# Fitting a nanobody to a 4Fe-4S binding protein

The starting design is a 121-residue nanobody for which no pose on its target, a 4Fe-4S binding protein from Myxococcia, can be predicted with confidence. All structures and outcomes here are computed: plausible, but untested by experiment.

Target sequence: MKVLTPHPEKCQGAFACVHACAKVLNKKDDLAHSAIRPRKTHQGFAFTVCNQCGECIAVCPTGALRRNKAGTVLIQRDLCVGCLMCIGFCPHKAMFRVPGTATPFKCTSCGNCVKACPHGALSLEAQDHANLPV

Starting nanobody: QVQLQESGGGVVGPGGSLRLACAFSGRTFSHYDMAWFRQTPGEERDFVAAIFVKGGSTSYGDFVEGRFTITRDNAKNTVNLQMNFLKPEDTADYYCAAPDLTPRHRGSAYWGQGTQVTVSS

This is the structural model for those sequences.
Amino acid sequence: MKVLTPHPEKCQGAFACVHACAKVLNKKDDLAHSAIRPRKTHQGFAFTVCNQCGECIAVCPTGALRRNKAGTVLIQRDLCVGCLMCIGFCPHKAMFRVPGTATPFKCTSCGNCVKACPHGALSLEAQDHANLPV
Amino acid sequence: QVQLQESGGGVVGPGGSLRLACAFSGRTFSHYDMAWFRQTPGEERDFVAAIFVKGGSTSYGDFVEGRFTITRDNAKNTVNLQMNFLKPEDTADYYCAAPDLTPRHRGSAYWGQGTQVTVSS
Repeated sequence: MKVLTPHPEKCQGAFACVHACAKVLNKKDDLAHSAIRPRKTHQGFAFTVCNQCGECIAVCPTGALRRNKAGTVLIQRDLCVGCLMCIGFCPHKAMFRVPGTATPFKCTSCGNCVKACPHGALSLEAQDHANLPV
Repeated sequence: QVQLQESGGGVVGPGGSLRLACAFSGRTFSHYDMAWFRQTPGEERDFVAAIFVKGGSTSYGDFVEGRFTITRDNAKNTVNLQMNFLKPEDTADYYCAAPDLTPRHRGSAYWGQGTQVTVSS
């Protein structure tokens, strides 16, 4: 599967990734609607983004969270009941709520943030998922 | 079969404190991540706090703003939520939950019956 992988040492704070992600996922342009979340630290930059570990699948009561054939964990919105279990039990804190709603969203490994970054601070990298929740 | 039972809810004034407890039984407690959720009648459920087996790490909903602390006690098979500086908007039914640990299963979670917290003016 392809996993969005930050390279914080290359980040220079353009945050074009935030705008691209928010636009693709939620038709917005701000951090609160982005599934990739860079932040400035005293040593540079750090990122919060889903690594497709699938812990959210195990807690979903309706089966709305499942892997596609590529191994990416996706949310089938018509099965989602807004219980937010997937947000609470995400060990990476990378499952988010659309502001003002009970609608979850996450990184879908779409790569638009990779294309948007002017400094090559993001990539999609192959990861083994044989022992991860399905 | 996991069973969860919340306690410790009640009525408190603004700025007050409550300590909620969730008793876990039926399976090996130390293997389970635990979480608290809340729901106000007529509103969507909201995430409050979680504590994870791996590394003992914790996570909190944004509205918590450092006011709540989740802890686990493996000797007593309980998870606790210390709630400080309570506000009227914290009024809700509070539920503890644990994930279904069935491997490679689209699972469900286990829920308690809830305990009411009321923060009145």

Residues are numbered sequentially along each chain, not by an antibody scheme. Each candidate makes one substitution in the running best and is compared with it.

## CDR1

What does M34V do in the nanobody's CDR1?

Result: It is superior by the score and becomes the running best. A pose emerges, with Val34 just grazing the target's Phe89. So light a contact explains little; the compact, branched valine may instead help support the loop.

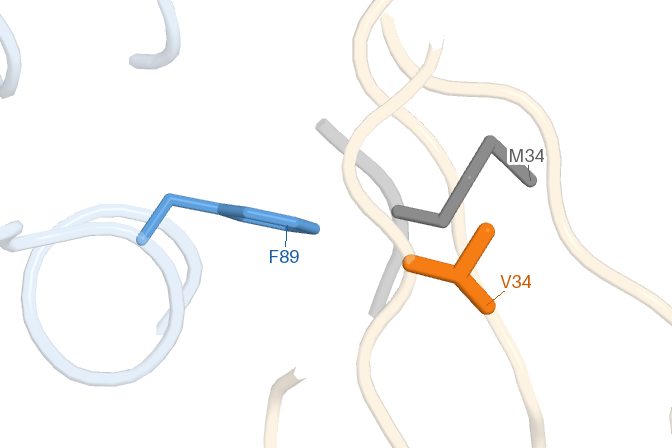
M34V near target Phe89, with the old side chain gray, the new one orange and the target blue. Each close-up shows one of several predicted models, with close polar atoms joined by dashes; only those that persist from model to model count as bonds in the text.

## CDR3 and the target's Ala58 and Met85

How does R106N fare in CDR3?

Result: It scores below the running best. Arg106 brushes the target's Ile57, Ala58, Cys60 and Val134, while the shorter, neutral asparagine reaches only the first two. Length or charge may matter here.

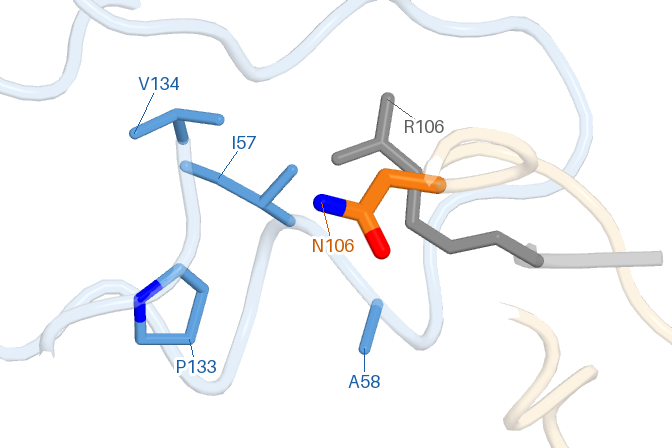
R106N with target Ile57, Ala58, Pro133 and Val134.

What about R106P?

Result: Proline is predicted to be harmful. Arginine's light contacts give way to an uncertain pose for the whole nanobody. Besides removing reach and charge, proline restricts the backbone, which may not suit this loop.

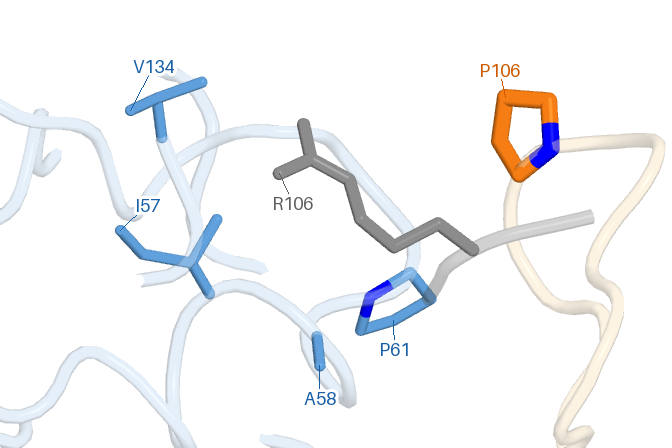
R106P, laid onto the earlier design's pose, with target Ile57, Ala58, Pro61 and Val134.

Further along CDR3, what does A109G change?

Result: Predicted affinity is much higher, and Gly109 joins Val34 in the running best. Alanine rests against the target's Met85, which glycine only skims. The nanobody's Ser59 gains packing on target Lys93, while its Phe37 and Glu44 lose theirs on Met85 and Thr101. Contacts alone hardly explain the gain; glycine's small size and backbone freedom may let the loop settle better.

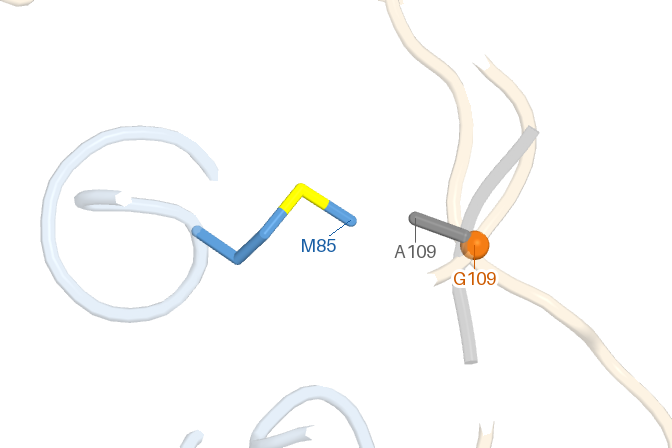
A109G beside target Met85.

Does R106L suit this updated CDR3?

Result: It is inferior by the score. Arg106 now lightly touches the target's Ile57, Cys60, Gly63, Leu65 and Val134, whereas leucine grazes only Pro61 and Gly63. The nanobody's Phe37 picks up target Gly88, but a hydrophobic side chain seems a poor replacement for arginine's reach.

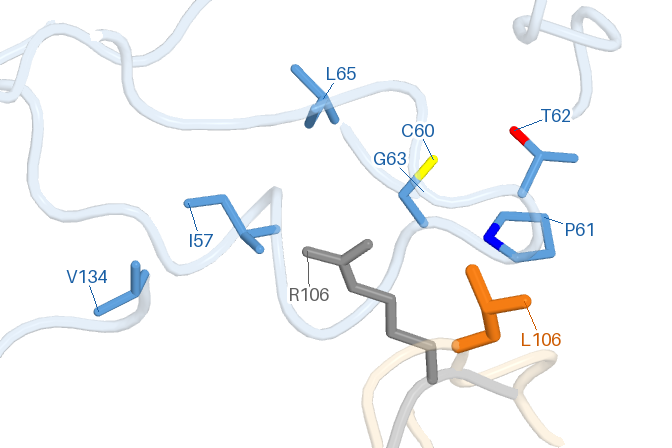
R106L with target Ile57, Cys60, Pro61, Thr62, Gly63, Leu65 and Val134.

What happens with S108Y, also in CDR3?

Result: It is computed to be strongly unfavorable. Serine makes faint contact with the target's Pro61 and Met85. Tyrosine lies against Pro61 and hydrogen-bonds to its backbone, but leaves Met85. The new contacts look attractive, so the cost may lie in accommodating the ring.

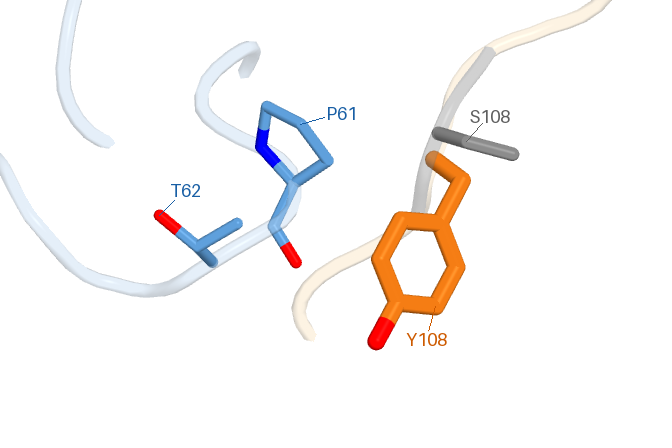
S108Y with target Pro61 and Thr62.

And S108F, the same ring without a hydroxyl?

Result: This candidate scores far below the running best. Phenylalanine also packs against target Pro61 and gives up Met85, with no hydrogen bond. The two aromatic candidates together suggest that bulk is the problem.

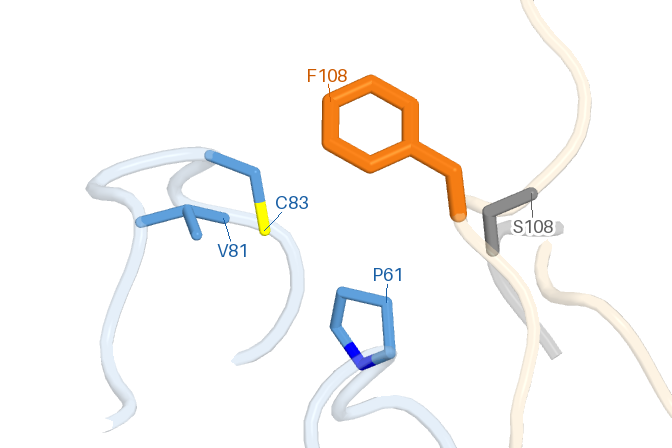
S108F with target Pro61, Val81 and Cys83.

How does H105R affect CDR3?

Result: It is predicted to be harmless, with no clear benefit, so His105 stays. Neither side chain keeps a steady contact with the target, which probably explains the tolerance. New packing of the nanobody's Phe37 on target Gly88 makes no evident difference.

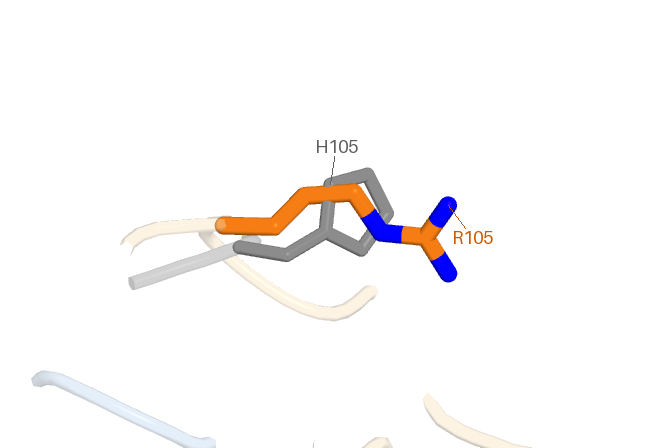
H105R, with no target residue close enough to draw.

## CDR2 and the target's Lys93

What does S59V do in CDR2?

Result: Predicted affinity is much lower. Both serine and valine sit against Lys93, in a target loop. The nanobody's Thr58 loses its backbone hydrogen bond to that lysine, while Tyr60 gains one, Asp62 forms a salt bridge with it, and Phe37 meets target Gly88. These gains leave the drop unexplained, though branched, nonpolar valine may disturb the arrangement that serine allows.

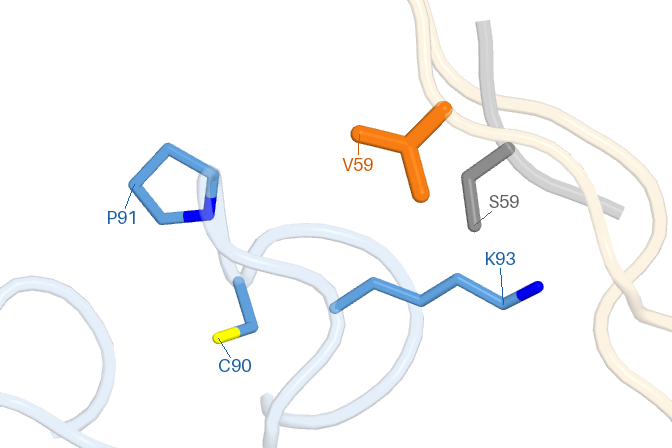
S59V with target Cys90, Pro91 and Lys93.

## Along CDR3 and the target's helices

At the base of CDR3, how does A98K fare?

Result: It is computed to be unfavorable. Like alanine, lysine only brushes the target's Met85 and Phe89. The nanobody's Phe37 gains Met85 and Gly88, and its Pro99 gains target Val59. Lysine finds no acidic partner on the target, however, and a charge beside these hydrophobic residues may be costly.

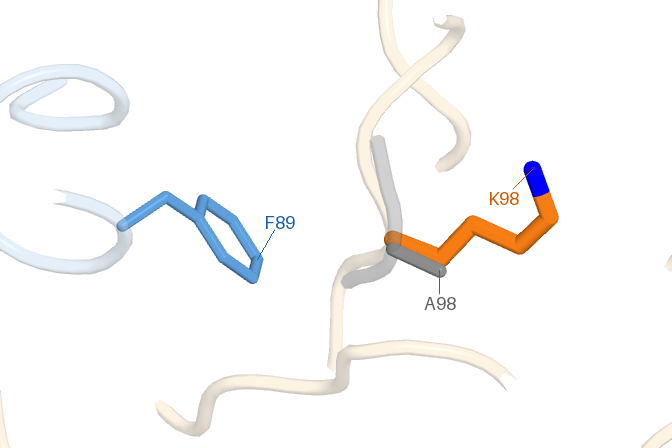
A98K near target Phe89.

What does an aromatic ring do in CDR3 with R106Y?

Result: Tyrosine scores below arginine. The light contacts spanning the target's Ile57, Cys60, Gly63, Leu65 and Val134 disappear, with nothing steady in their place. A stiff ring apparently cannot follow the path of a flexible chain.

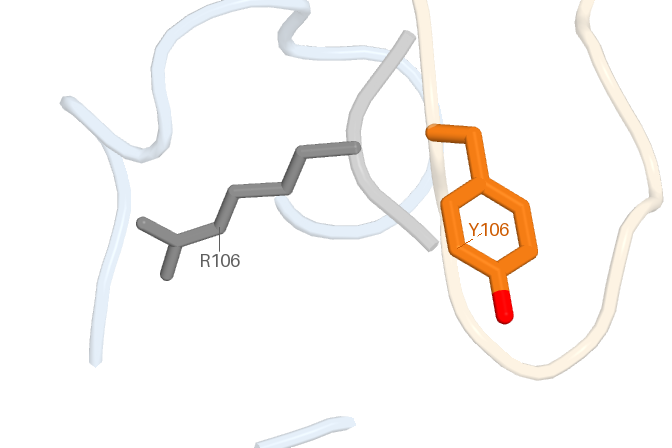
R106Y, with the old binder laid onto the new pose and no target residue close enough to draw.

How about R106Q, which is flexible and polar?

Result: It is far inferior by the score. Glutamine holds none of arginine's contacts, although the nanobody's Phe37, Glu44 and Pro99 gain packing on target Met85, Ala102 and Val59, respectively. Asparagine, proline, leucine, tyrosine and glutamine all lack arginine's length and charge, so either property could be responsible.

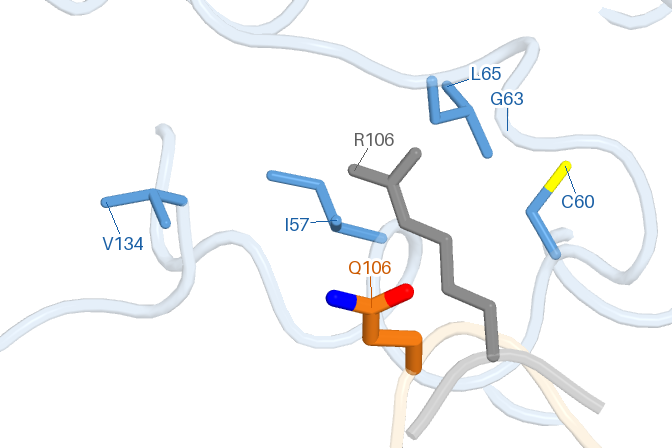
R106Q with target Ile57, Cys60, Gly63, Leu65 and Val134.

What follows from A97T, where CDR3 begins?

Result: The substitution is predicted to be very harmful. Alanine skims the target's Met85 and Phe89. Threonine presses more closely on Phe89, but the nanobody's framework Phe47 loses target Ile87. The branched side chain may nudge this helix out of place against the framework.

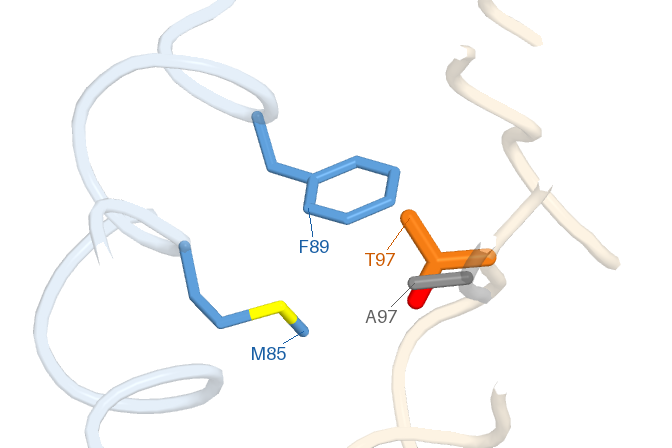
A97T with target Met85 and Phe89.

What does G109R do at CDR3's other end?

Result: It scores far below the running best. Where glycine just touches target Met85, arginine packs against both Met85 and Pro61, and the nanobody's Phe37 gains Met85 and Phe89. Since glycine beats both alanine and arginine, small size or backbone freedom seems to outweigh extra contact.

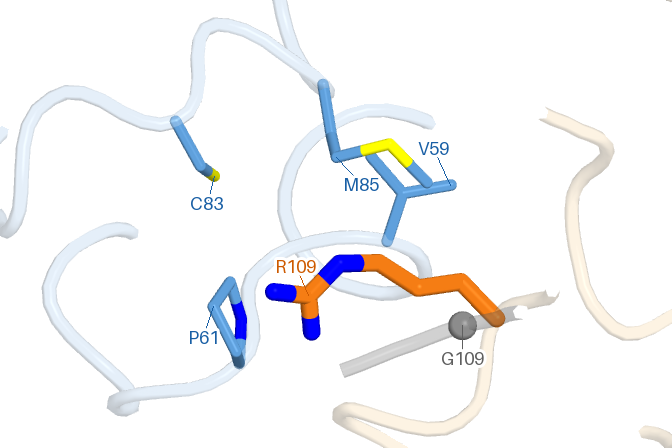
G109R with target Val59, Pro61, Cys83 and Met85.

How does P99R play out in CDR3?

Result: It is predicted to be helpful and is carried forward. Proline rests on the target's Phe89. Arginine keeps that contact, adds Val59 and forms a salt bridge with Glu55, all in target helices. The nanobody's Phe37 also gains Met85 and Gly88, and its Arg45 gains Cys83. Arginine plausibly fits because its hydrocarbon stem covers nonpolar residues while its charged tip reaches an acid.

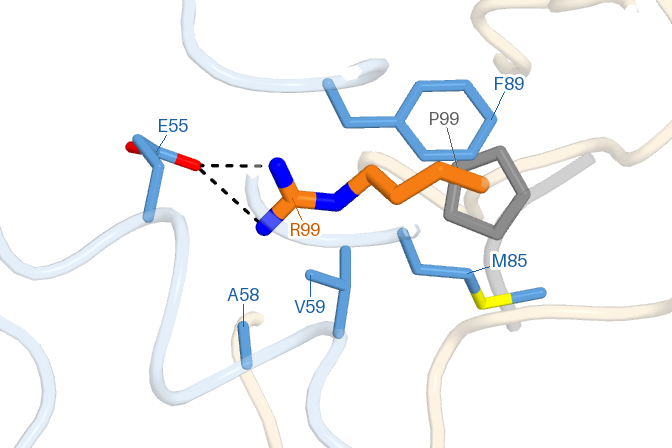
P99R with target Glu55, Ala58, Val59, Met85 and Phe89.

## The whole interface

The best design combines M34V, A109G and P99R. It scores far above the start, and its interface is predicted with confidence.

Final nanobody: QVQLQESGGGVVGPGGSLRLACAFSGRTFSHYDVAWFRQTPGEERDFVAAIFVKGGSTSYGDFVEGRFTITRDNAKNTVNLQMNFLKPEDTADYYCAARDLTPRHRGSGYWGQGTQVTVSS

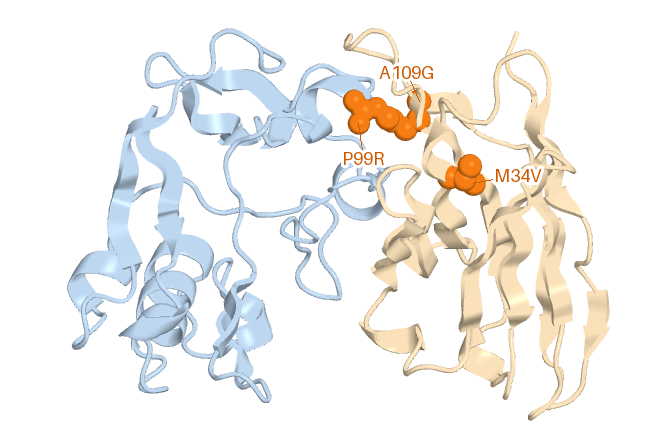
The final complex, with the target pale blue, the binder pale orange and side chains that differ from the start as orange spheres.

## What this target wants

The predictions favor a binder that covers the target's hydrophobic helix at Met85, Ile87, Gly88 and Phe89. The nanobody's framework aromatics Phe37, Phe47 and Trp111 cover the first three, while Asp33, Ala35, Phe52, Ala97 and Arg99 surround Phe89.

Charged and polar partners complete the modelled interface. The nanobody's Arg99 and Arg104 pair with target Glu55, and its Asp46 with target Arg97. Its Gly107 and Ser108 hydrogen-bond to the backbone of target Ala58, while Thr58 and Ser59 hold target Lys93.

On the nanobody, the predictions favor valine over methionine at 34, long, positive arginines at 99 and 106, and small residues elsewhere: serine at 59 and 108, alanine at 97 and 98, and glycine at 109. Position 105 accepts histidine or arginine. They argue against branching at 59 or 97, lysine at 98, rings at 108 and larger residues at 109, even when these add contacts.